The target is the phosphohistidine phosphatase SixA from the Terrabacteria group.

Target sequence: MQHGLAKTREEDPDRPLTDEGRATVERVAARAAALGVQPDRVYHSGLLRARQTAEILAGRLGIPDRVEVRPGLEPLDPVEPVASWLDGLAGQFGAVVLVGHLPFLDRLTSLLVAGDENAQVVAFRMGGLVKLIPKGNRAGYSVAWVLAPELA

Starting minibinder sequence: SVKKIVKVRLGGALYIPVLMEDGRVINYIEYKGNTIRYRFRSKDDFRAALRGYFEKDEKDIEKLLKDL

The two are predicted to dock like this:
């Protein structure tokens, strides 16, 4: 999930969600809840805009106590450590959400789906949610759906 | 062939946009020992990506584009 629209550093150096950004994330979270989305954990980068987005999503999904910081989800962090970490989680959790940023999420999804972090396989939207599912043949992921804000 | 190269440090990352003679831009970003590369059809497409995709404020965008 990409964080919702945030204030600029000039407006607020901590860059919290704008009122519009919060409203967008609330709409997407409501749609995700209606679709029966049930992650075991919601992870975020620790940046305020990602934390606030994760908290709105988790609250709407009925799991406010399952929000955690995962270091290494910042915009320019390398994607391979997170891809390896997801492989380690496959036996522990049925589903997780990562709340983060571009370019990181674009590169991670491209690595997981196409084996090439430069493939740009998804057009991310602020506040948008993307579901990936394992192919079951031990290689890569498929895009199950993209929940853009305009579809919510 | 290369027309112009600019180097600007933004928040711990080094942005190195390269303007090609045909108007394309190749932006290299160096961060924590890694290099990421993005290709754009024009300076205008690069400016739009800086504002949207990279979430840079107008001051940072101007630092990158004033000499490009």
């Amino acid at each position: 999930m990409q964080h919702g629209l945030a204030k600029t550093r000039e407006e607020d150096p901590d860059r919290p969600l704008t009122d519009e950004g919060r409203a967008t994330v609330e709409r997407v979270a409501a749609r995700a809840a209606a679709l029966g989305v049930q992650p075991d954990r919601v992870y975020h980068s620790g940046l305020l805009r990602a934390r606030q987005t994760a908290e709105i999503l988790a609250g709407r999904l009925g799991i406010p106590d399952r929000v955690e910081v995962r270091p290494g989800l910042e915009p320019l962090d390398p994607v391979e450590p997170v891809a390896s970490w997801l492989d380690g989680l496959a036996g522990q959790f049925g589903a997780v959400v990562l709340v983060g940023h571009l370019p990181f999420l674009d590169r991670l999804t491209s690595l997981l789906v196409a084996g090439d972090e430069n493939a740009q396989v998804v057009a991310f939207r602020m506040g948008g949610l993307v579901k990936l599912i394992p192919k079951g043949n031990r290689a890569g992921y498929s895009v199950a759906w993209v929940l853009a804000p305009e579809l919510a | 062939s290369v027309k112009k190269i600019v180097k600007v440090r933004l928040g711990g990352a080094l942005y190195i946009p390269v303007l090609m003679e045909d108007g394309r831009v190749i932006n290299y970003i160096e961060y924590k020992g890694n290099t990421i590369r993005y290709r754009f059809r024009s300076k205008d497409d690069f400016r739009a990506a800086l504002r949207g995709y990279f979430e840079k404020d107008e001051k940072d965008i101007e630092k990158l584009l004033k000499d490009l």

Structures and effects on binding alike come from a predictive model of the interface, not from measurement.

## Mutant 1: Y38D+F54L

With Y38D+F54L, computed binding goes down sharply from the starting design, which remains the baseline. Binder Y38, on strand 4, originally grazes target P103 and R107, while F54, on the binder's helix, rests against the same proline. The mutant cannot be placed reliably on the target. Removing aromatic rings around the proline may be responsible, but the effects of the two mutations cannot be separated.

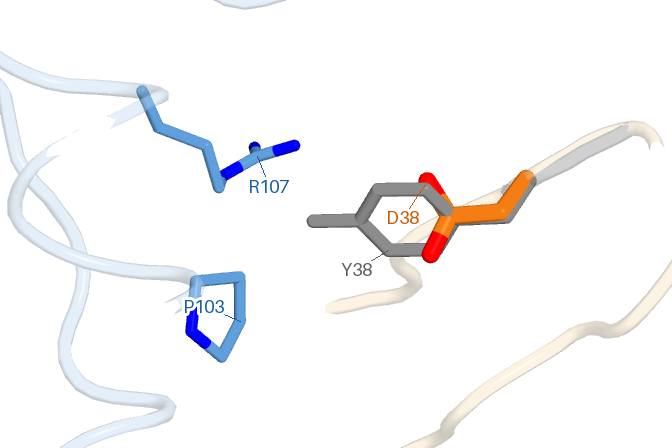
Y38D laid onto the baseline pose near target P103 and R107, with the old side chain in gray, the new one in orange and target residues in blue. The close-ups each come from a single predicted structure, whose polar contacts are dashed; a bond that most other predictions lack is treated as absent in the text.

## Mutant 2: Y53L

Y53L is predicted to be harmless, but is not carried forward. From the binder's helix, Y53 lies against target L102, P103 and D106 and hydrogen bonds to D106. Leucine keeps only the packing with P103 and D106. Binder Y38 settles against target P103 and R107, while binder E55 exchanges its contacts with target R15 and M126 for a hydrogen bond to Q2. These gains and losses may roughly cancel.

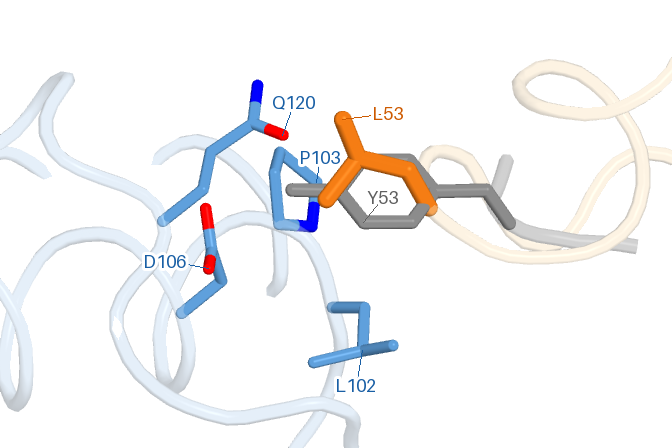
Y53L with target L102, P103, D106 and Q120.

## Mutant 3: I36M

Predicted affinity is essentially unchanged by I36M, and the baseline stays. Binder I36, on strand 4, sits against target R107. Methionine preserves that contact and also reaches target L76, so extra hydrophobic contact from this position appears to offer little.

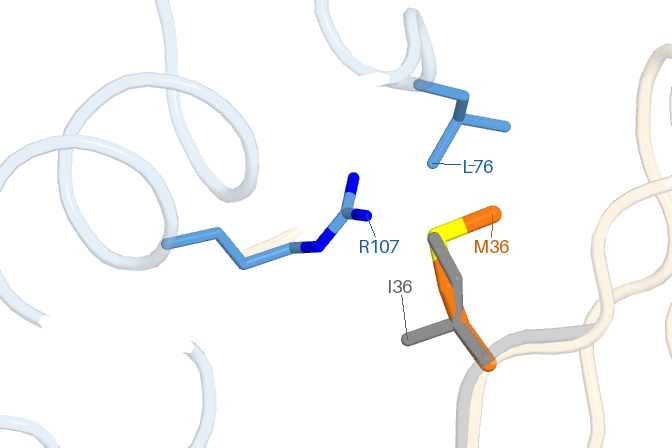
I36M with target L76 and R107.

## Mutant 4: D57A

D57A brings a large predicted loss and is set aside. In the baseline, binder loop residue D57 forms a salt bridge with target R9. With alanine, no dependable binding arrangement emerges. A methyl group offers neither charge nor hydrogen bonding, which suggests that this polar target loop needs a polar partner.

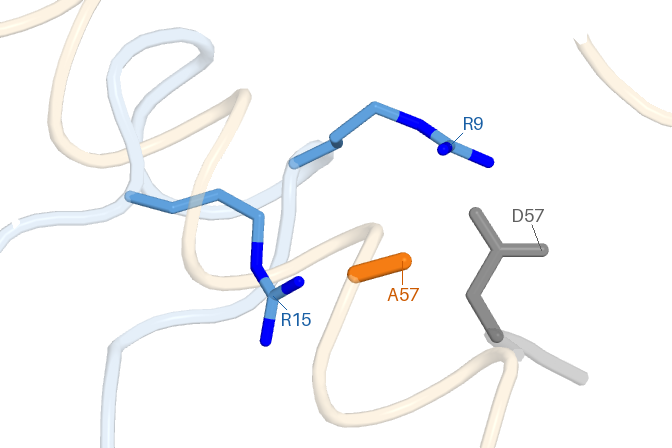
D57A laid onto the baseline pose, with target R9 and R15.

## Mutant 5: Y31R

Y31R is inferior to the baseline by the score and is not kept. Binder Y31, on strand 3, leans on target L76. Arginine maintains that contact and adds a salt bridge to target D77. The contacts alone do not explain the loss, although a flexible, charged chain may cover the leucine less well than a flat ring.

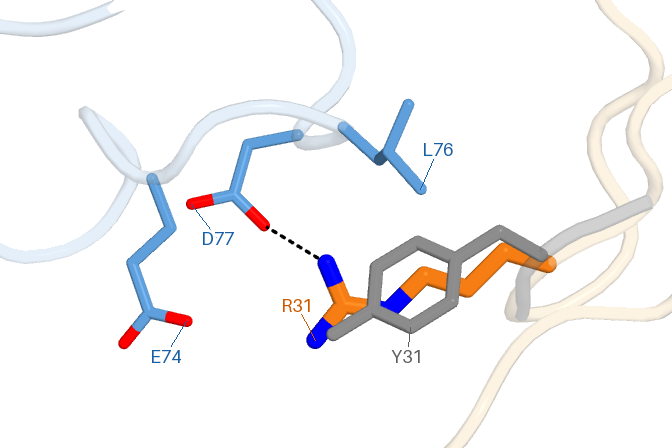
Y31R with target E74, L76 and D77.

## Mutant 6: I36D

Computed binding goes up with I36D, which becomes the baseline. Nonpolar contact with target R107 gives way to a salt bridge, and binder Y38 now lies firmly against target P103 and R107. The gain comes even though the aspartate is near the like-charged target E117. Either the charge pairing or the smaller side chain could account for it.

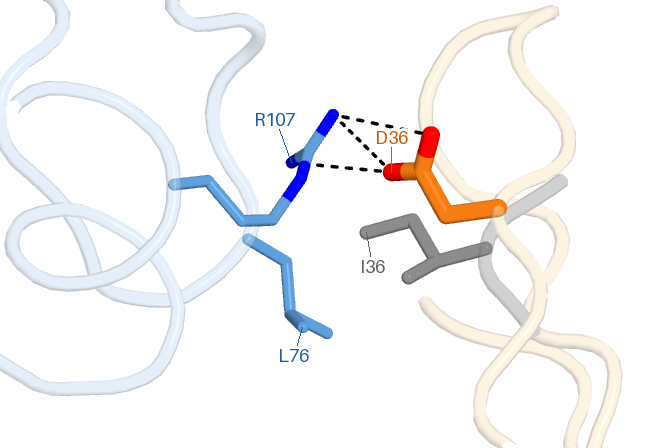
I36D with target L76 and R107.

## Mutant 7: G11Y

G11Y leaves computed binding about level and is not adopted. Binder G11, in a loop, has no persistent contact with the target. Tyrosine reaches target R9 and lies against it, but the salt bridge from binder D57 to that arginine disappears. One interaction may simply substitute for the other.

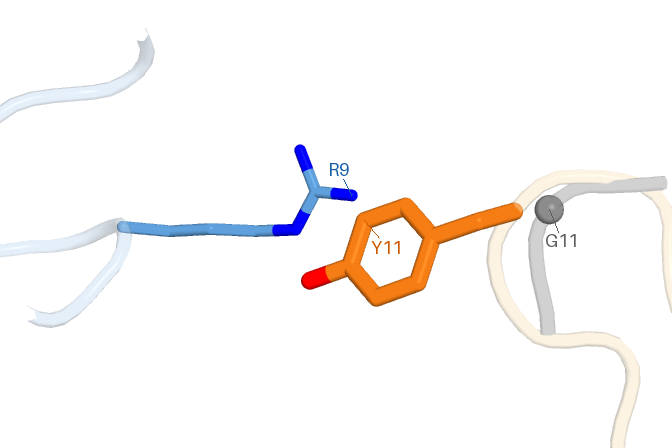
G11Y with target R9.

## Mutant 8: D36E+Y53I

Predicted affinity decreases steeply with D36E+Y53I, so the baseline holds. Beforehand, binder D36 pairs with target R107, and binder Y53 covers target L102, P103 and D106. Afterward, the binder's placement is too uncertain to assign contacts. Glutamate may be too long, and isoleucine, being branched near the backbone, may suit the helix less well than leucine does. Neither mutation is tested alone.

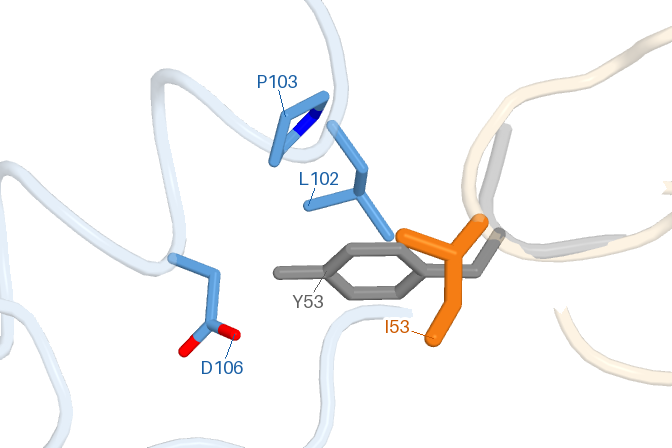
Y53I laid onto the baseline pose, with target L102, P103 and D106.

## Mutant 9: D36A

D36A is predicted to be helpful and joins the baseline. Alanine gives up the salt bridge and only brushes target R107, but it also removes the negative charge near target E117. Binder Y31 gains contact with target D77. The salt bridge is thus dispensable in the model, and the earlier benefit of aspartate may have come largely from its smaller size.

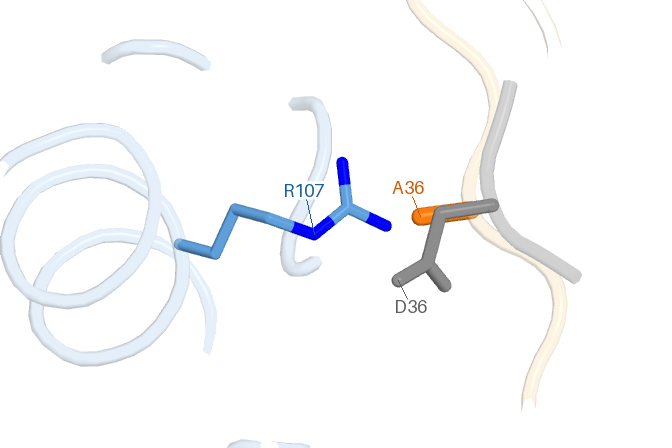
D36A with target R107.

## Mutant 10: D57W

D57W is far inferior by the score and is dropped. Tryptophan removes the binder carboxylate that pairs with target R9, and the model finds no convincing orientation for the complex. Since small alanine and bulky tryptophan fare similarly, the likelier cause is the loss of aspartate's polar chemistry.

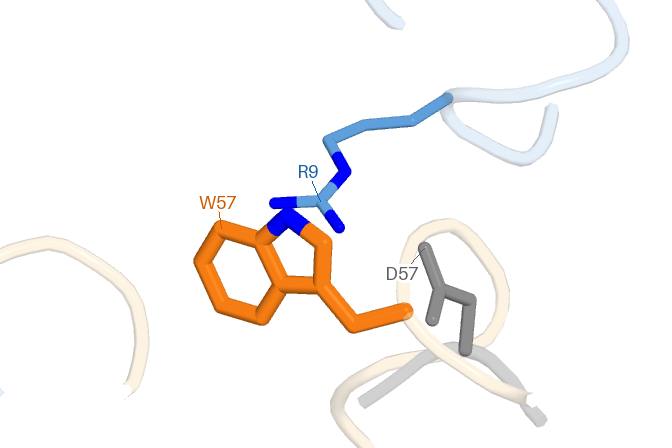
D57W laid onto the baseline pose, with target R9.

## Mutant 11: Y31N+Y53D

A large predicted loss follows Y31N+Y53D, leaving the baseline in place. Before mutation, binder Y31 contacts target L76 and D77, and binder Y53 spans target L102, P103 and D106. The mutant's contacts cannot be assigned with confidence. Both mutations remove aromatic surface, and aspartate at position 53 could also repel target D106, but the share due to each is unknown.

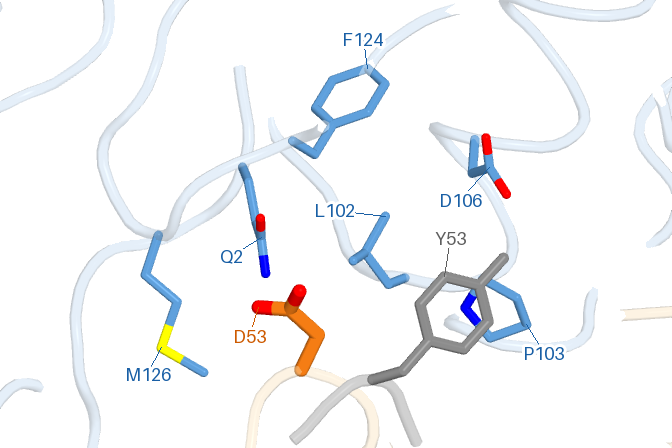
Y53D with target residues including L102, P103 and D106.

## Mutant 12: F54R

F54R is predicted to be very harmful and is not retained. The binder's phenylalanine lies against target P103, whereas the arginine mutant has no well-defined position on the target. Proline rings pair well with aromatic faces, and a charged side chain is probably a poor substitute on this nonpolar patch.

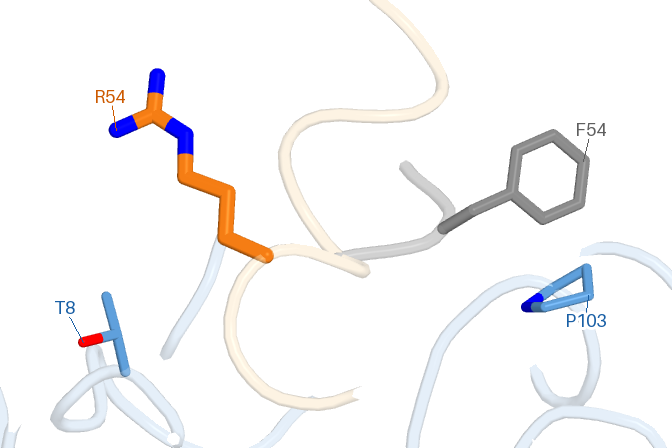
F54R laid onto the baseline pose, with target T8 and P103.

## Mutant 13: E55Y

With E55Y, predicted affinity decreases, and the baseline keeps glutamate. This binder loop residue hydrogen bonds to target H3, forms a salt bridge with R15 and touches M126. Tyrosine still meets target M126, adds contact with L102 and hydrogen bonds to Q2 instead. Binder Y31 also gains a hydrogen bond to target E74. These additions apparently fail to make up for the lost pairing with target H3 and R15.

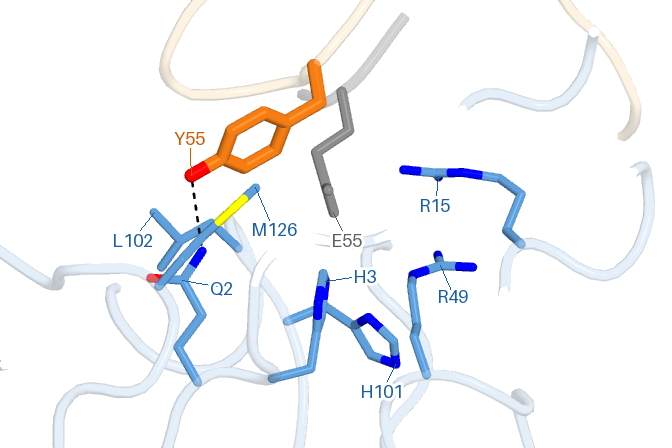
E55Y with target residues including Q2, H3, R15, L102 and M126.

## Mutant 14: G11Y+K56L

G11Y+K56L yields a predicted gain, and both mutations enter the baseline. Neither binder loop position previously makes a lasting target contact. Now Y11 rests against target R9, and L56 touches it lightly. Binder D57 and D60 lose their salt bridges to that arginine, with D57 hydrogen bonding to its backbone instead. Elsewhere, target E74 gains a hydrogen bond from binder Y31 and a salt bridge with binder K32.

G11Y alone is neutral on an earlier baseline, which suggests a role for K56L or for the combination. However, K56L is not tested alone, and binder position 36 also differs between the two backgrounds.

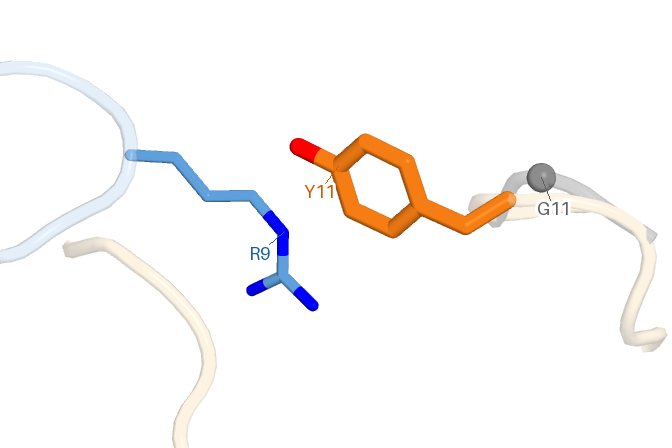
G11Y in the double mutant, with target R9.

## Mutant 15: A36I

Computed binding goes down markedly with A36I, so alanine stays. Restoring the starting isoleucine turns a glancing contact with target R107 into a fuller one. However, binder Y38 loses its contact with that arginine, and binder Y31 and K32 lose their interactions with target E74. The larger side chain may hold the binder's sheet away from the target, consistent with the preference for alanine over aspartate, and aspartate over isoleucine or methionine.

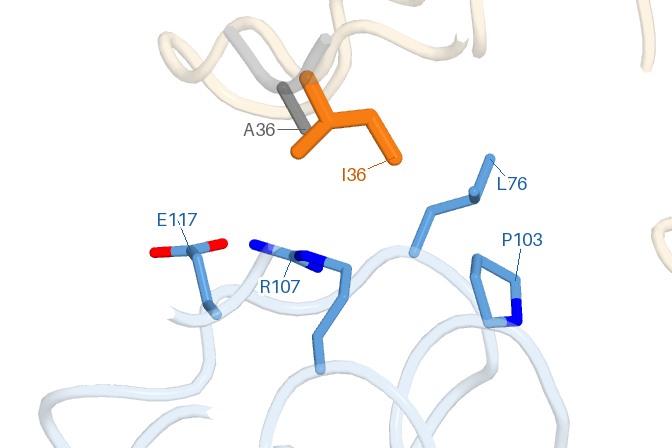
A36I with target L76, P103, R107 and E117.

## Mutant 16: Y31F

Y31F is predicted to be harmful and is left out. Phenylalanine still covers target L76 but lacks the hydroxyl that hydrogen bonds to target E74. Packing is also lost between binder N34 and target P78, and between binder D57 and target R9. The hydroxyl may therefore help to position the binder as a whole.

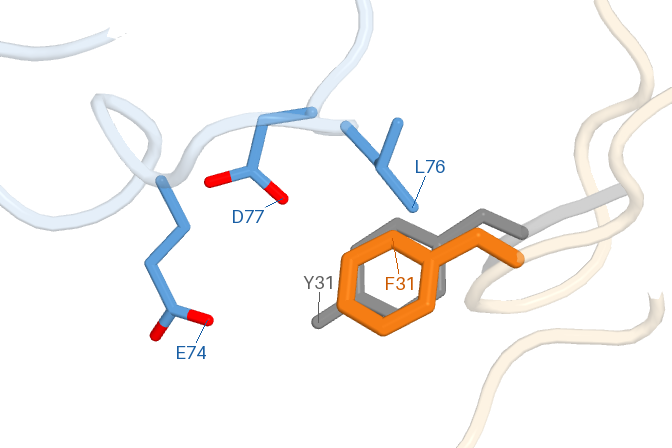
Y31F with target E74, L76 and D77.

## Mutant 17: Y38F

By the score, Y38F is on a par with the baseline, which keeps tyrosine. Either ring on the binder's strand 4 lies against target P103 and R107. The ring appears to supply the useful contact here, with little contribution from the hydroxyl.

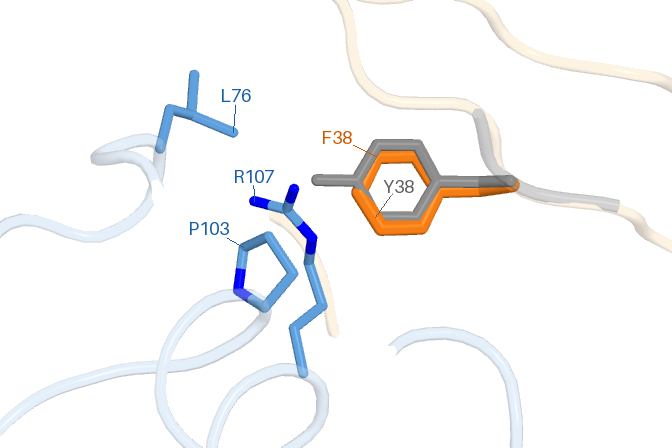
Y38F with target L76, P103 and R107.

## Final design

The best design overall is mutant 14, which carries G11Y+I36A+K56L relative to the start. It is far superior to the starting design by the score, and its interface is predicted with confidence.

Final sequence: SVKKIVKVRLYGALYIPVLMEDGRVINYIEYKGNTARYRFRSKDDFRAALRGYFELDEKDIEKLLKDL

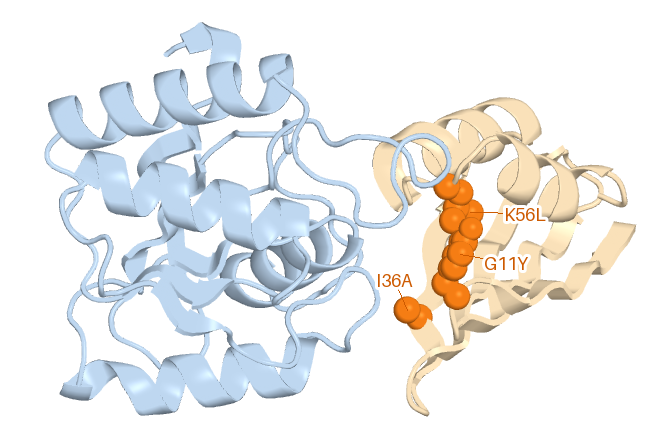
The final complex, with the target in pale blue, the binder in pale orange and side chains that differ from the start as orange spheres.

## What the predictions favor

Around target L102, P103, D106 and R107, the predictions favor aromatic or hydrophobic side chains at binder positions 38, 53 and 54. Tyrosine and phenylalanine both serve at 38, leucine can replace tyrosine at 53, and phenylalanine is preferred at 54. Nearby position 36 does best with a small, neutral residue, even though larger ones make more direct contact.

Along the target loop from E74 to P78, the favored binder places I29 and Y31 against L76, K32 beside the acidic E74 and D77, and N34 against P78. Tyrosine suits position 31, probably because it supplies both a ring and a hydrogen bond donor.

Near target H3, R9 and R15, the predictions favor acidic binder residues at 55 and 57, with Y11 and L56 together beside the target's R9. In the final design, binder D57 hydrogen bonds to the backbone of target R9 and E10 despite the latter's like charge, so its value seems to extend beyond a salt bridge.

The changes to avoid in the binder are bulk at 36, arginine or phenylalanine at 31, arginine at 54, and loss of either acid at 55 or 57. Aspartate at 38 or 53 and isoleucine at 53 are also suspect, although their predicted losses come only from double mutants.